Designing a minibinder against a Sulfobacillus guanylyltransferase

The binder covers a patch of the target where helices meet strands and loops, and where hydrophobic side chains lie among polar and charged ones. The target is a probable molybdenum cofactor guanylyltransferase from Sulfobacillus, and the binder is a helical protein of 63 residues. All structures and binding outcomes here are computed, with no experiment behind them.

Target sequence: MEPIIDGVVLAGGQSSRMGKDKTQLSLPSGMRLIDRAVLLLQTVVNGQLWISRPWNYTTPGDNDLLDIEPFEGPLSGIARAMTSSHADFLAVMAVDLPNLPMDFYQRFKPYLSPHVEAILPQSARHRQPLAGFWSTHLVSDLIGFRQMGGRKVDTFLNRHTVKWVPVPDAWLSNVNTPREWQSWLDHQERD

Starting binder: MTEKERQIAILAKSMGMTLEEAAEFYEKYGLSKPVFRYLRRTPGGEEWEKTPEFQELVKRYRR

In silico complex, binder last:
Amino acid sequence: MEPIIDGVVLAGGQSSRMGKDKTQLSLPSGMRLIDRAVLLLQTVVNGQLWISRPWNYTTPGDNDLLDIEPFEGPLSGIARAMTSSHADFLAVMAVDLPNLPMDFYQRFKPYLSPHVEAILPQSARHRQPLAGFWSTHLVSDLIGFRQMGGRKVDTFLNRHTVKWVPVPDAWLSNVNTPREWQSWLDHQERD
Amino acid sequence: MTEKERQIAILAKSMGMTLEEAAEFYEKYGLSKPVFRYLRRTPGGEEWEKTPEFQELVKRYRR
Repeated sequence: MEPIIDGVVLAGGQSSRMGKDKTQLSLPSGMRLIDRAVLLLQTVVNGQLWISRPWNYTTPGDNDLLDIEPFEGPLSGIARAMTSSHADFLAVMAVDLPNLPMDFYQRFKPYLSPHVEAILPQSARHRQPLAGFWSTHLVSDLIGFRQMGGRKVDTFLNRHTVKWVPVPDAWLSNVNTPREWQSWLDHQERD
Repeated sequence: MTEKERQIAILAKSMGMTLEEAAEFYEKYGLSKPVFRYLRRTPGGEEWEKTPEFQELVKRYRR
């Protein structure tokens, strides 16, 4: 029997350095980064799909999960999605990863196992815990970790069984500033 | 309009693809039912299928 996989797009992060909401940034094709994240997740999601949004998001729909307070960090969105999930795994996708290939989640799906709590990419220079699969069995531990004031993703994951899958460095570059976004655009067109 | 055609049209509209690109994506990766339900809706909850923009897209697809 195939596992049930829910998905969450992490769109609730702080974007002040970008000067505008990263979810509204568009590729040259016209596709928004948030829409691309949904597209990647759709290749493996067979359950539910959520979008984690900031606390002050004004137009929530049925798929939106809102932070309760500002600046809660990415573990908040993951925890809320797991709490709402009846699936075996949660496919997590941060919006600011424009270089992940379209088949990224399909490539990682064969590693799903009852013995692994997360399947996440690692390159020579980066680890990206916000792009991959998280077991929904982590929900109680994650809630407890956050209740004790824990916020760092790496600190949480160090206590759990993680499969780190090797990937190229280029896949894991984030876009967090206007300079980084401009550099990314330049590589798509002429470089 | 078949369900496949509807899914391809919704994918094209929602993702800013041409119909040809959306069809190629659909053939390669499919489109899951929960994601299709998400893509059908505007930010205000109105379904794309009810918009004039969608009707124009369907006309071009059928040509």

Each trial alters the binder and is compared with the reference, the best design so far.

1. Q: What happens with M15F in helix 1 and V35F in helix 3? A: Predicted binding is weaker. In the reference, binder Met15 rests on target Met31, Asp35 and Leu39, and binder Val35 on target Gln42. The variant cannot be placed reliably. The rigid rings may be too bulky, though neither change is tested alone.

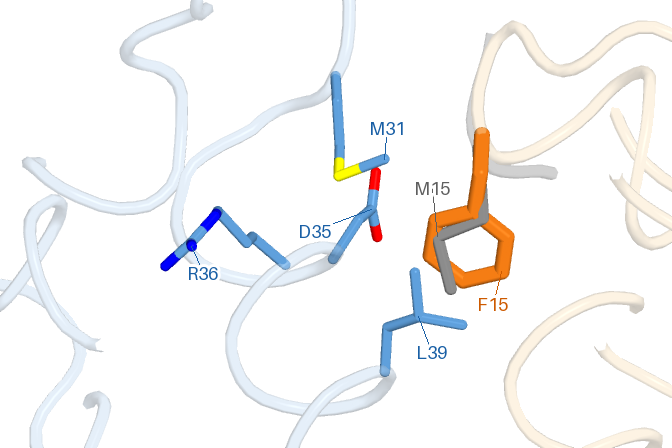
M15F, with the old side chain in gray, the new one in orange, and target Met31, Asp35, Arg36 and Leu39 in blue. Throughout, dashed lines are the polar contacts of just the one model drawn; some don't hold up in repeat predictions, and the text doesn't count them.

2. Q: How does the design fare with F25G in helix 2 and Y38Q in helix 3? A: It scores below the reference. Binder Phe25 covers target Leu39, Gln42, Thr43 and Met102, while binder Tyr38 lies against target Val38, Leu49, Ile51 and Asn63. Removing both rings probably costs much of the hydrophobic packing, but the new contacts are uncertain.

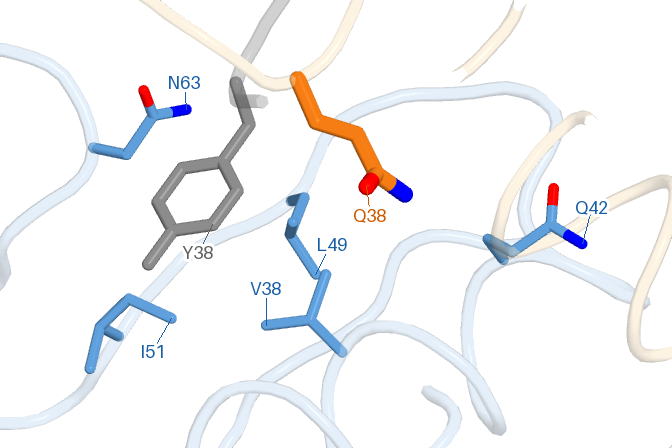
Y38Q, laid onto the earlier design's pose, with target Val38, Gln42, Leu49, Ile51 and Asn63.

3. Q: What about L11V in helix 1, with S32T in the loop before helix 3? A: Predicted affinity decreases. Binder Leu11 only grazes target Leu39. Binder Ser32 hydrogen-bonds through its backbone to target Gln42 and also bonds to the backbone of target Val45. Both replacements branch close to the main chain, which might disturb its shape, but there is no dependable model of this complex to check.

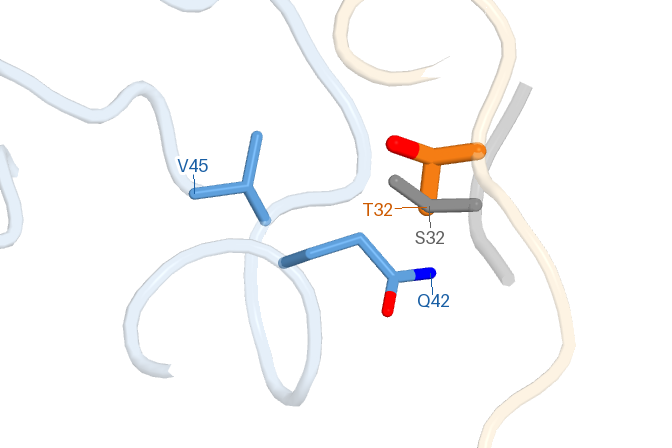
S32T, with target Gln42 and Val45.

4. Q: What follows from L31N in that loop, together with Y38L? A: The predicted effect is negative. Binder Leu31 leans on target Gln42, and binder Tyr38 spans the patch around target Leu49 and Ile51. Asparagine is more polar than leucine, and leucine lacks tyrosine's reach. Either could matter, since how the variant sits remains unresolved.

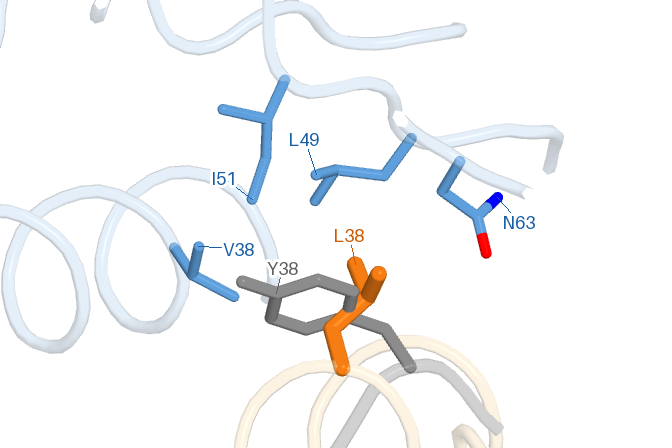
Y38L, with target Val38, Leu49, Ile51 and Asn63.

5. Q: What does K59R in helix 5 do? A: Predicted binding is essentially unchanged, and the starting design remains the reference. The change preserves the positive charge, and neither side chain keeps a contact with the target.

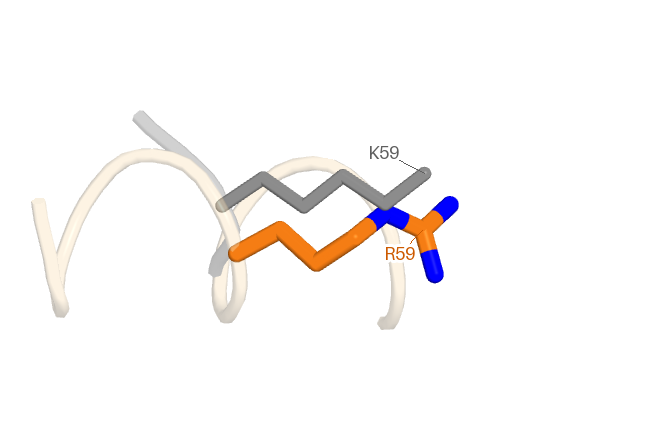
K59R, with no target residue near enough to draw.

6. Q: How does the complex respond to P34S in helix 3? A: Predicted affinity increases greatly, and this variant becomes the reference. Binder Pro34 touches only target Gly47. Serine instead fits against target Gln48 and Leu49, hydrogen-bonds to the Leu49 backbone, and bonds to target Asn63 through both side chain and backbone. Proline has neither a hydroxyl nor a backbone NH, so serine plausibly satisfies polar groups that proline cannot. Elsewhere, binder Arg37 meets target Asp62, and binder Phe25 leaves target Met102.

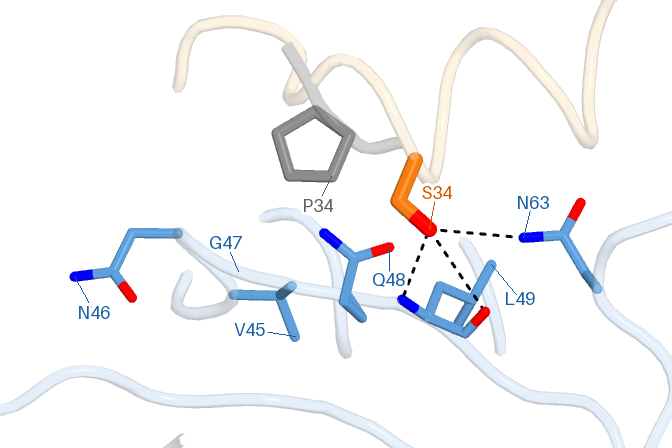
P34S, with target Val45, Asn46, Gly47, Gln48, Leu49 and Asn63.

7. Q: What comes of pairing F25Y with S34P? A: The pair scores far below the reference. Binder Tyr25 adds hydrogen bonds to target Gln42 and the Leu39 backbone, and trades packing on target Gln42 and Thr43 for Met102. Binder Pro34 returns to target Gly47, giving up serine's bonds, while binder Tyr29 and Ser32 each lose a bond to target Gln42. Trial 6 suggests that proline is costly, but tyrosine's own effect is unknown.

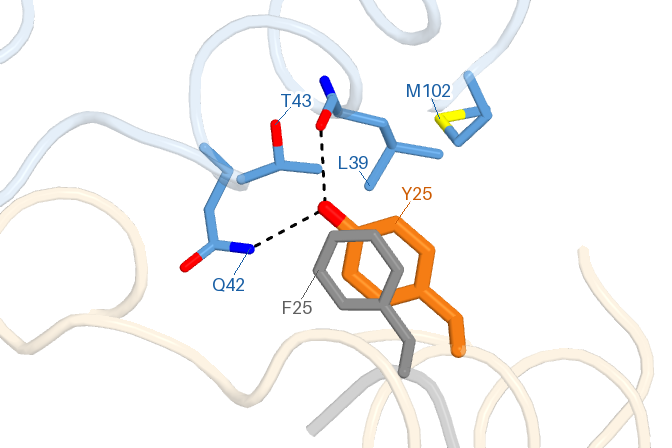
F25Y, with target Leu39, Gln42, Thr43 and Met102.

8. Q: Where do S32N in the loop and V58R in helix 5 take the design? A: Predicted binding is stronger, and both changes enter the reference. Binder Asn32 keeps the backbone bond to target Gln42, while its longer side chain bonds to the backbone of target Gly47 in place of Gln42. Binder Arg37 exchanges its contact with target Asp62 for a hydrogen bond to target Gln48, and binder Leu31 eases away from Gln42. Binder position 58 has no lasting contact before or after, so Asn32 seems the likelier cause, although the pairing leaves that open.

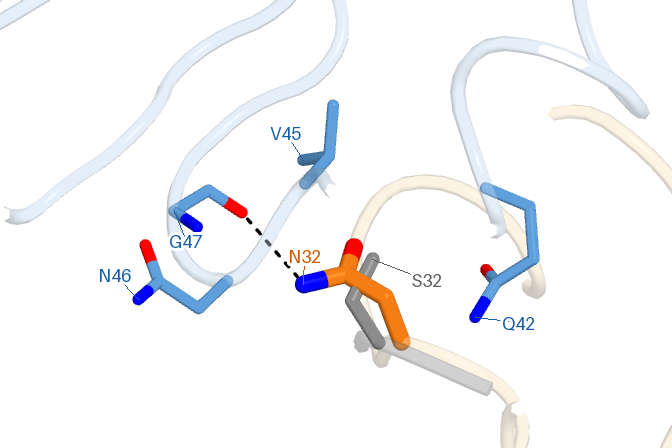
S32N, with target Gln42, Val45, Asn46 and Gly47.

9. Q: What is the effect of F25L with L31P? A: They are predicted to destabilize the complex severely. Where binder Phe25 covers target Leu39, Gln42 and Thr43, leucine only brushes Leu39. Binder Pro31 loses leucine's faint touch on target Gln42, and the backbones of binder Tyr29, Gly30 and Asn32 all lose their bonds to that glutamine. A smaller side chain and a stiffer loop may together dislodge this segment.

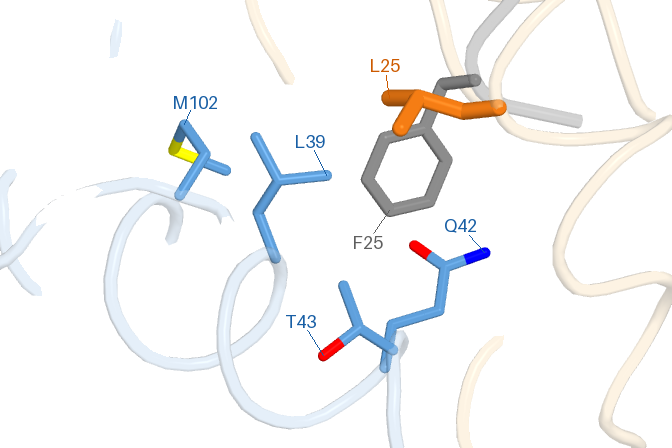
F25L, with target Leu39, Gln42, Thr43 and Met102.

10. Q: How do Y29V in helix 2 and Y38W compare with the reference? A: Predicted binding is much weaker. Binder Tyr29 lies on target Thr43 and Gln106, with its backbone bonded to Gln42. Binder Tyr38, besides packing, hydrogen-bonds in this reference to target Arg32 and Asp35, and through its backbone to Asn63. Valine is short and tryptophan is bulky with no hydroxyl, so both sites may suffer, but the variant has no trustworthy placement.

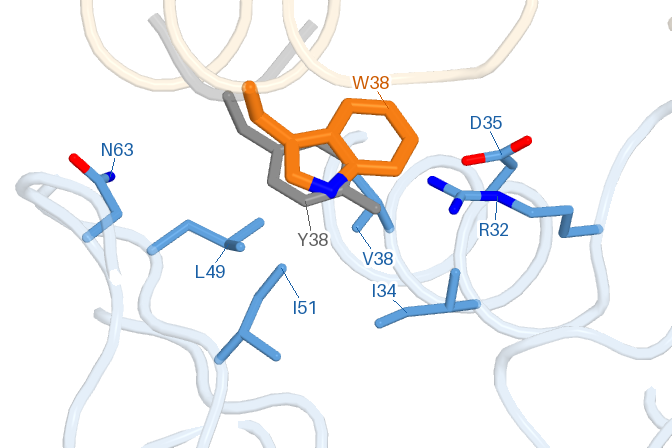
Y38W, with target Arg32, Ile34, Asp35, Val38, Leu49, Ile51 and Asn63.

11. Q: What does V35L do in helix 3? A: Predicted affinity decreases sharply. Binder Val35 touches target Gln42 and Leu49, whereas leucine retains only Gln42. Binder Ser34 also comes off target Gln48, binder Tyr38 comes off Leu49, and binder Tyr29 loses its backbone bond to Gln42. This suggests a tight space in which a longer side chain displaces its neighbours.

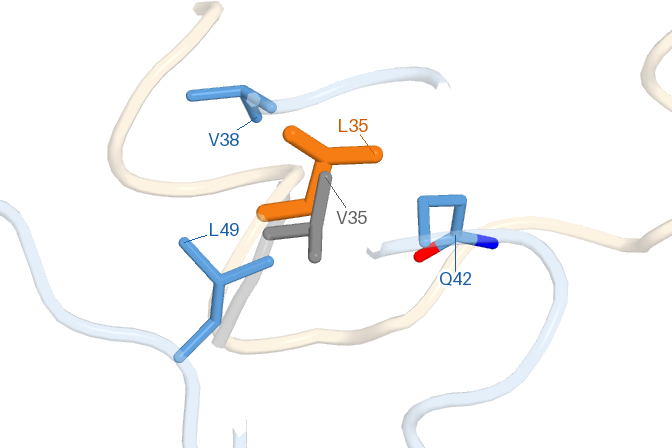
V35L, with target Val38, Gln42 and Leu49.

12. Q: What happens with N32D and, in the loop after helix 3, T42L? A: The predicted effect is strongly negative. Binder Asp32 keeps its backbone bond to target Gln42 but loses the bond to target Gly47, perhaps because a carboxylate cannot donate hydrogen as an amide does. Binder Leu42 settles on target Asp35, which threonine scarcely reaches. Meanwhile, binder Phe25 loses its packing on target Gln42 and binder Tyr29 its bond there. The cost cannot be divided between the changes.

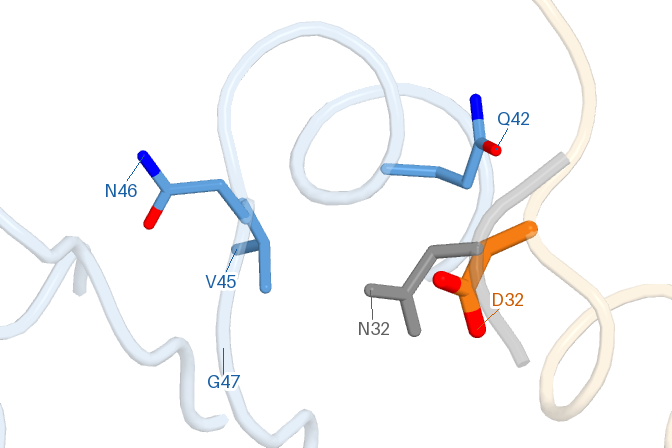
N32D, with target Gln42, Val45, Asn46 and Gly47.

13. Q: How does S34N fare? A: It scores far below the reference. Binder Asn34 still touches target Gln48, but bonds to the backbone of target Gly47 in place of Leu49 and Asn63. Hydrogen bonds from binder Tyr29, Arg37 and Tyr38 to target Gln42, Gln48 and Asn63, respectively, also disappear. Polarity alone appears insufficient here, and serine's small size probably matters too.

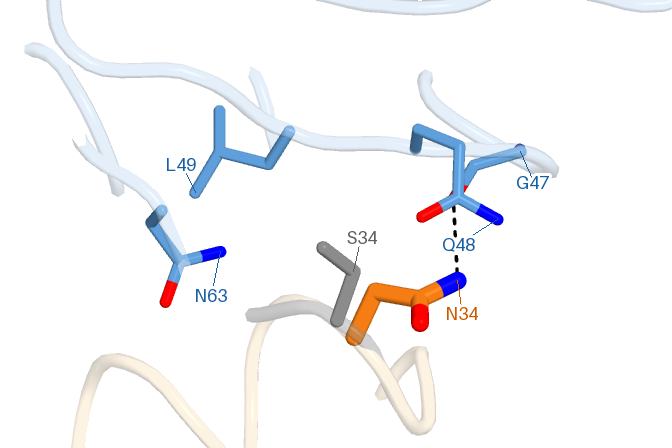
S34N, with target Gly47, Gln48, Leu49 and Asn63.

14. Q: What results from T42Y? A: Predicted binding is weaker. Binder Thr42 only skims target Arg32 and Asp35, while tyrosine presses against and hydrogen-bonds to both. Binder Arg37 and Arg41 also gain contacts with target Asp62 and Gly61, respectively. These added contacts do not explain the decline.

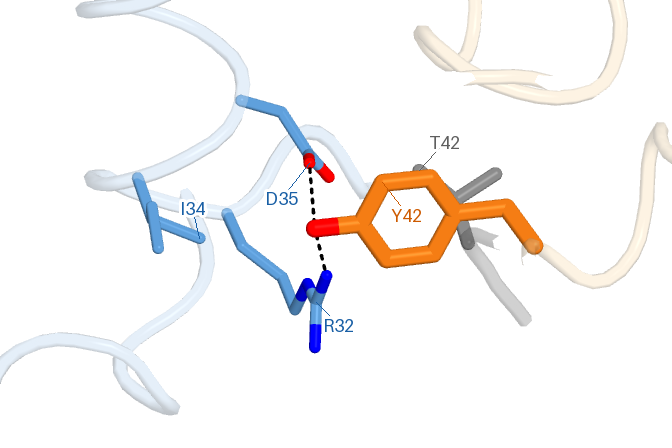
T42Y, with target Arg32, Ile34 and Asp35.

15. Q: What about Q7E in helix 1 with W48L in helix 4? A: The pair scores above the reference and replaces it. One change adds a negative charge and the other shrinks a hydrophobic side chain, but neither position steadily touches the target before or after. Binder Met15 loses its contact with target Val38, so the interface offers no evident reason for the gain.

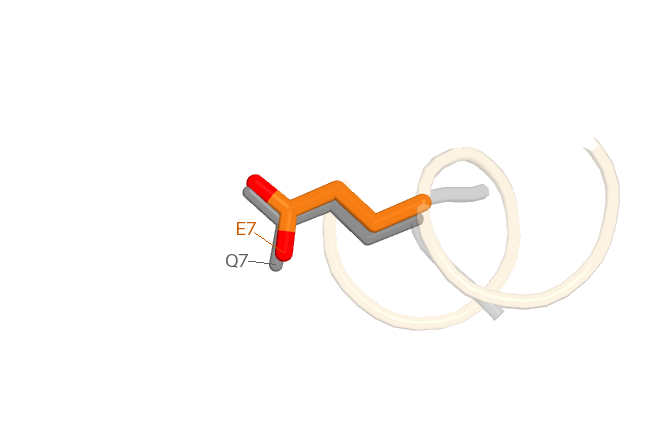
Q7E, with no target residue near enough to draw.

The best design is that of trial 15, carrying Q7E, S32N, P34S, W48L and V58R. Its predicted binding is far stronger than that of the starting binder, and its interface is modelled with confidence.

Final binder: MTEKEREIAILAKSMGMTLEEAAEFYEKYGLNKSVFRYLRRTPGGEELEKTPEFQELRKRYRR

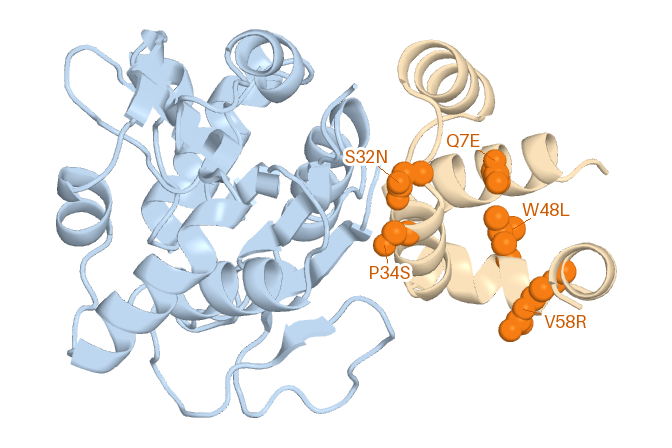
The final complex, with the target in pale blue, the binder in pale orange, and side chains that differ from the start as orange spheres.

What does this target want from a binder? The predictions most clearly favor serine at binder position 34, bonding to target Leu49 and Asn63, and a compact valine at binder position 35. Single changes argue against proline or asparagine at 34, leucine at 35 and tyrosine at binder position 42, despite that tyrosine's extra contacts.

With less certainty, because the changes come in pairs, the predictions favor a flexible methionine at binder position 15 and phenylalanine at 25, both over target Leu39. They also favor tyrosines at binder positions 29 and 38, and an asparagine at 32 that reaches the backbone of target Gly47. Finally, they favor keeping the backbones of binder Tyr29, Gly30 and Asn32 bonded to target Gln42, and avoiding changes that loosen this grip: the Tyr29 bond is lost in every large predicted drop whose contacts can be modelled.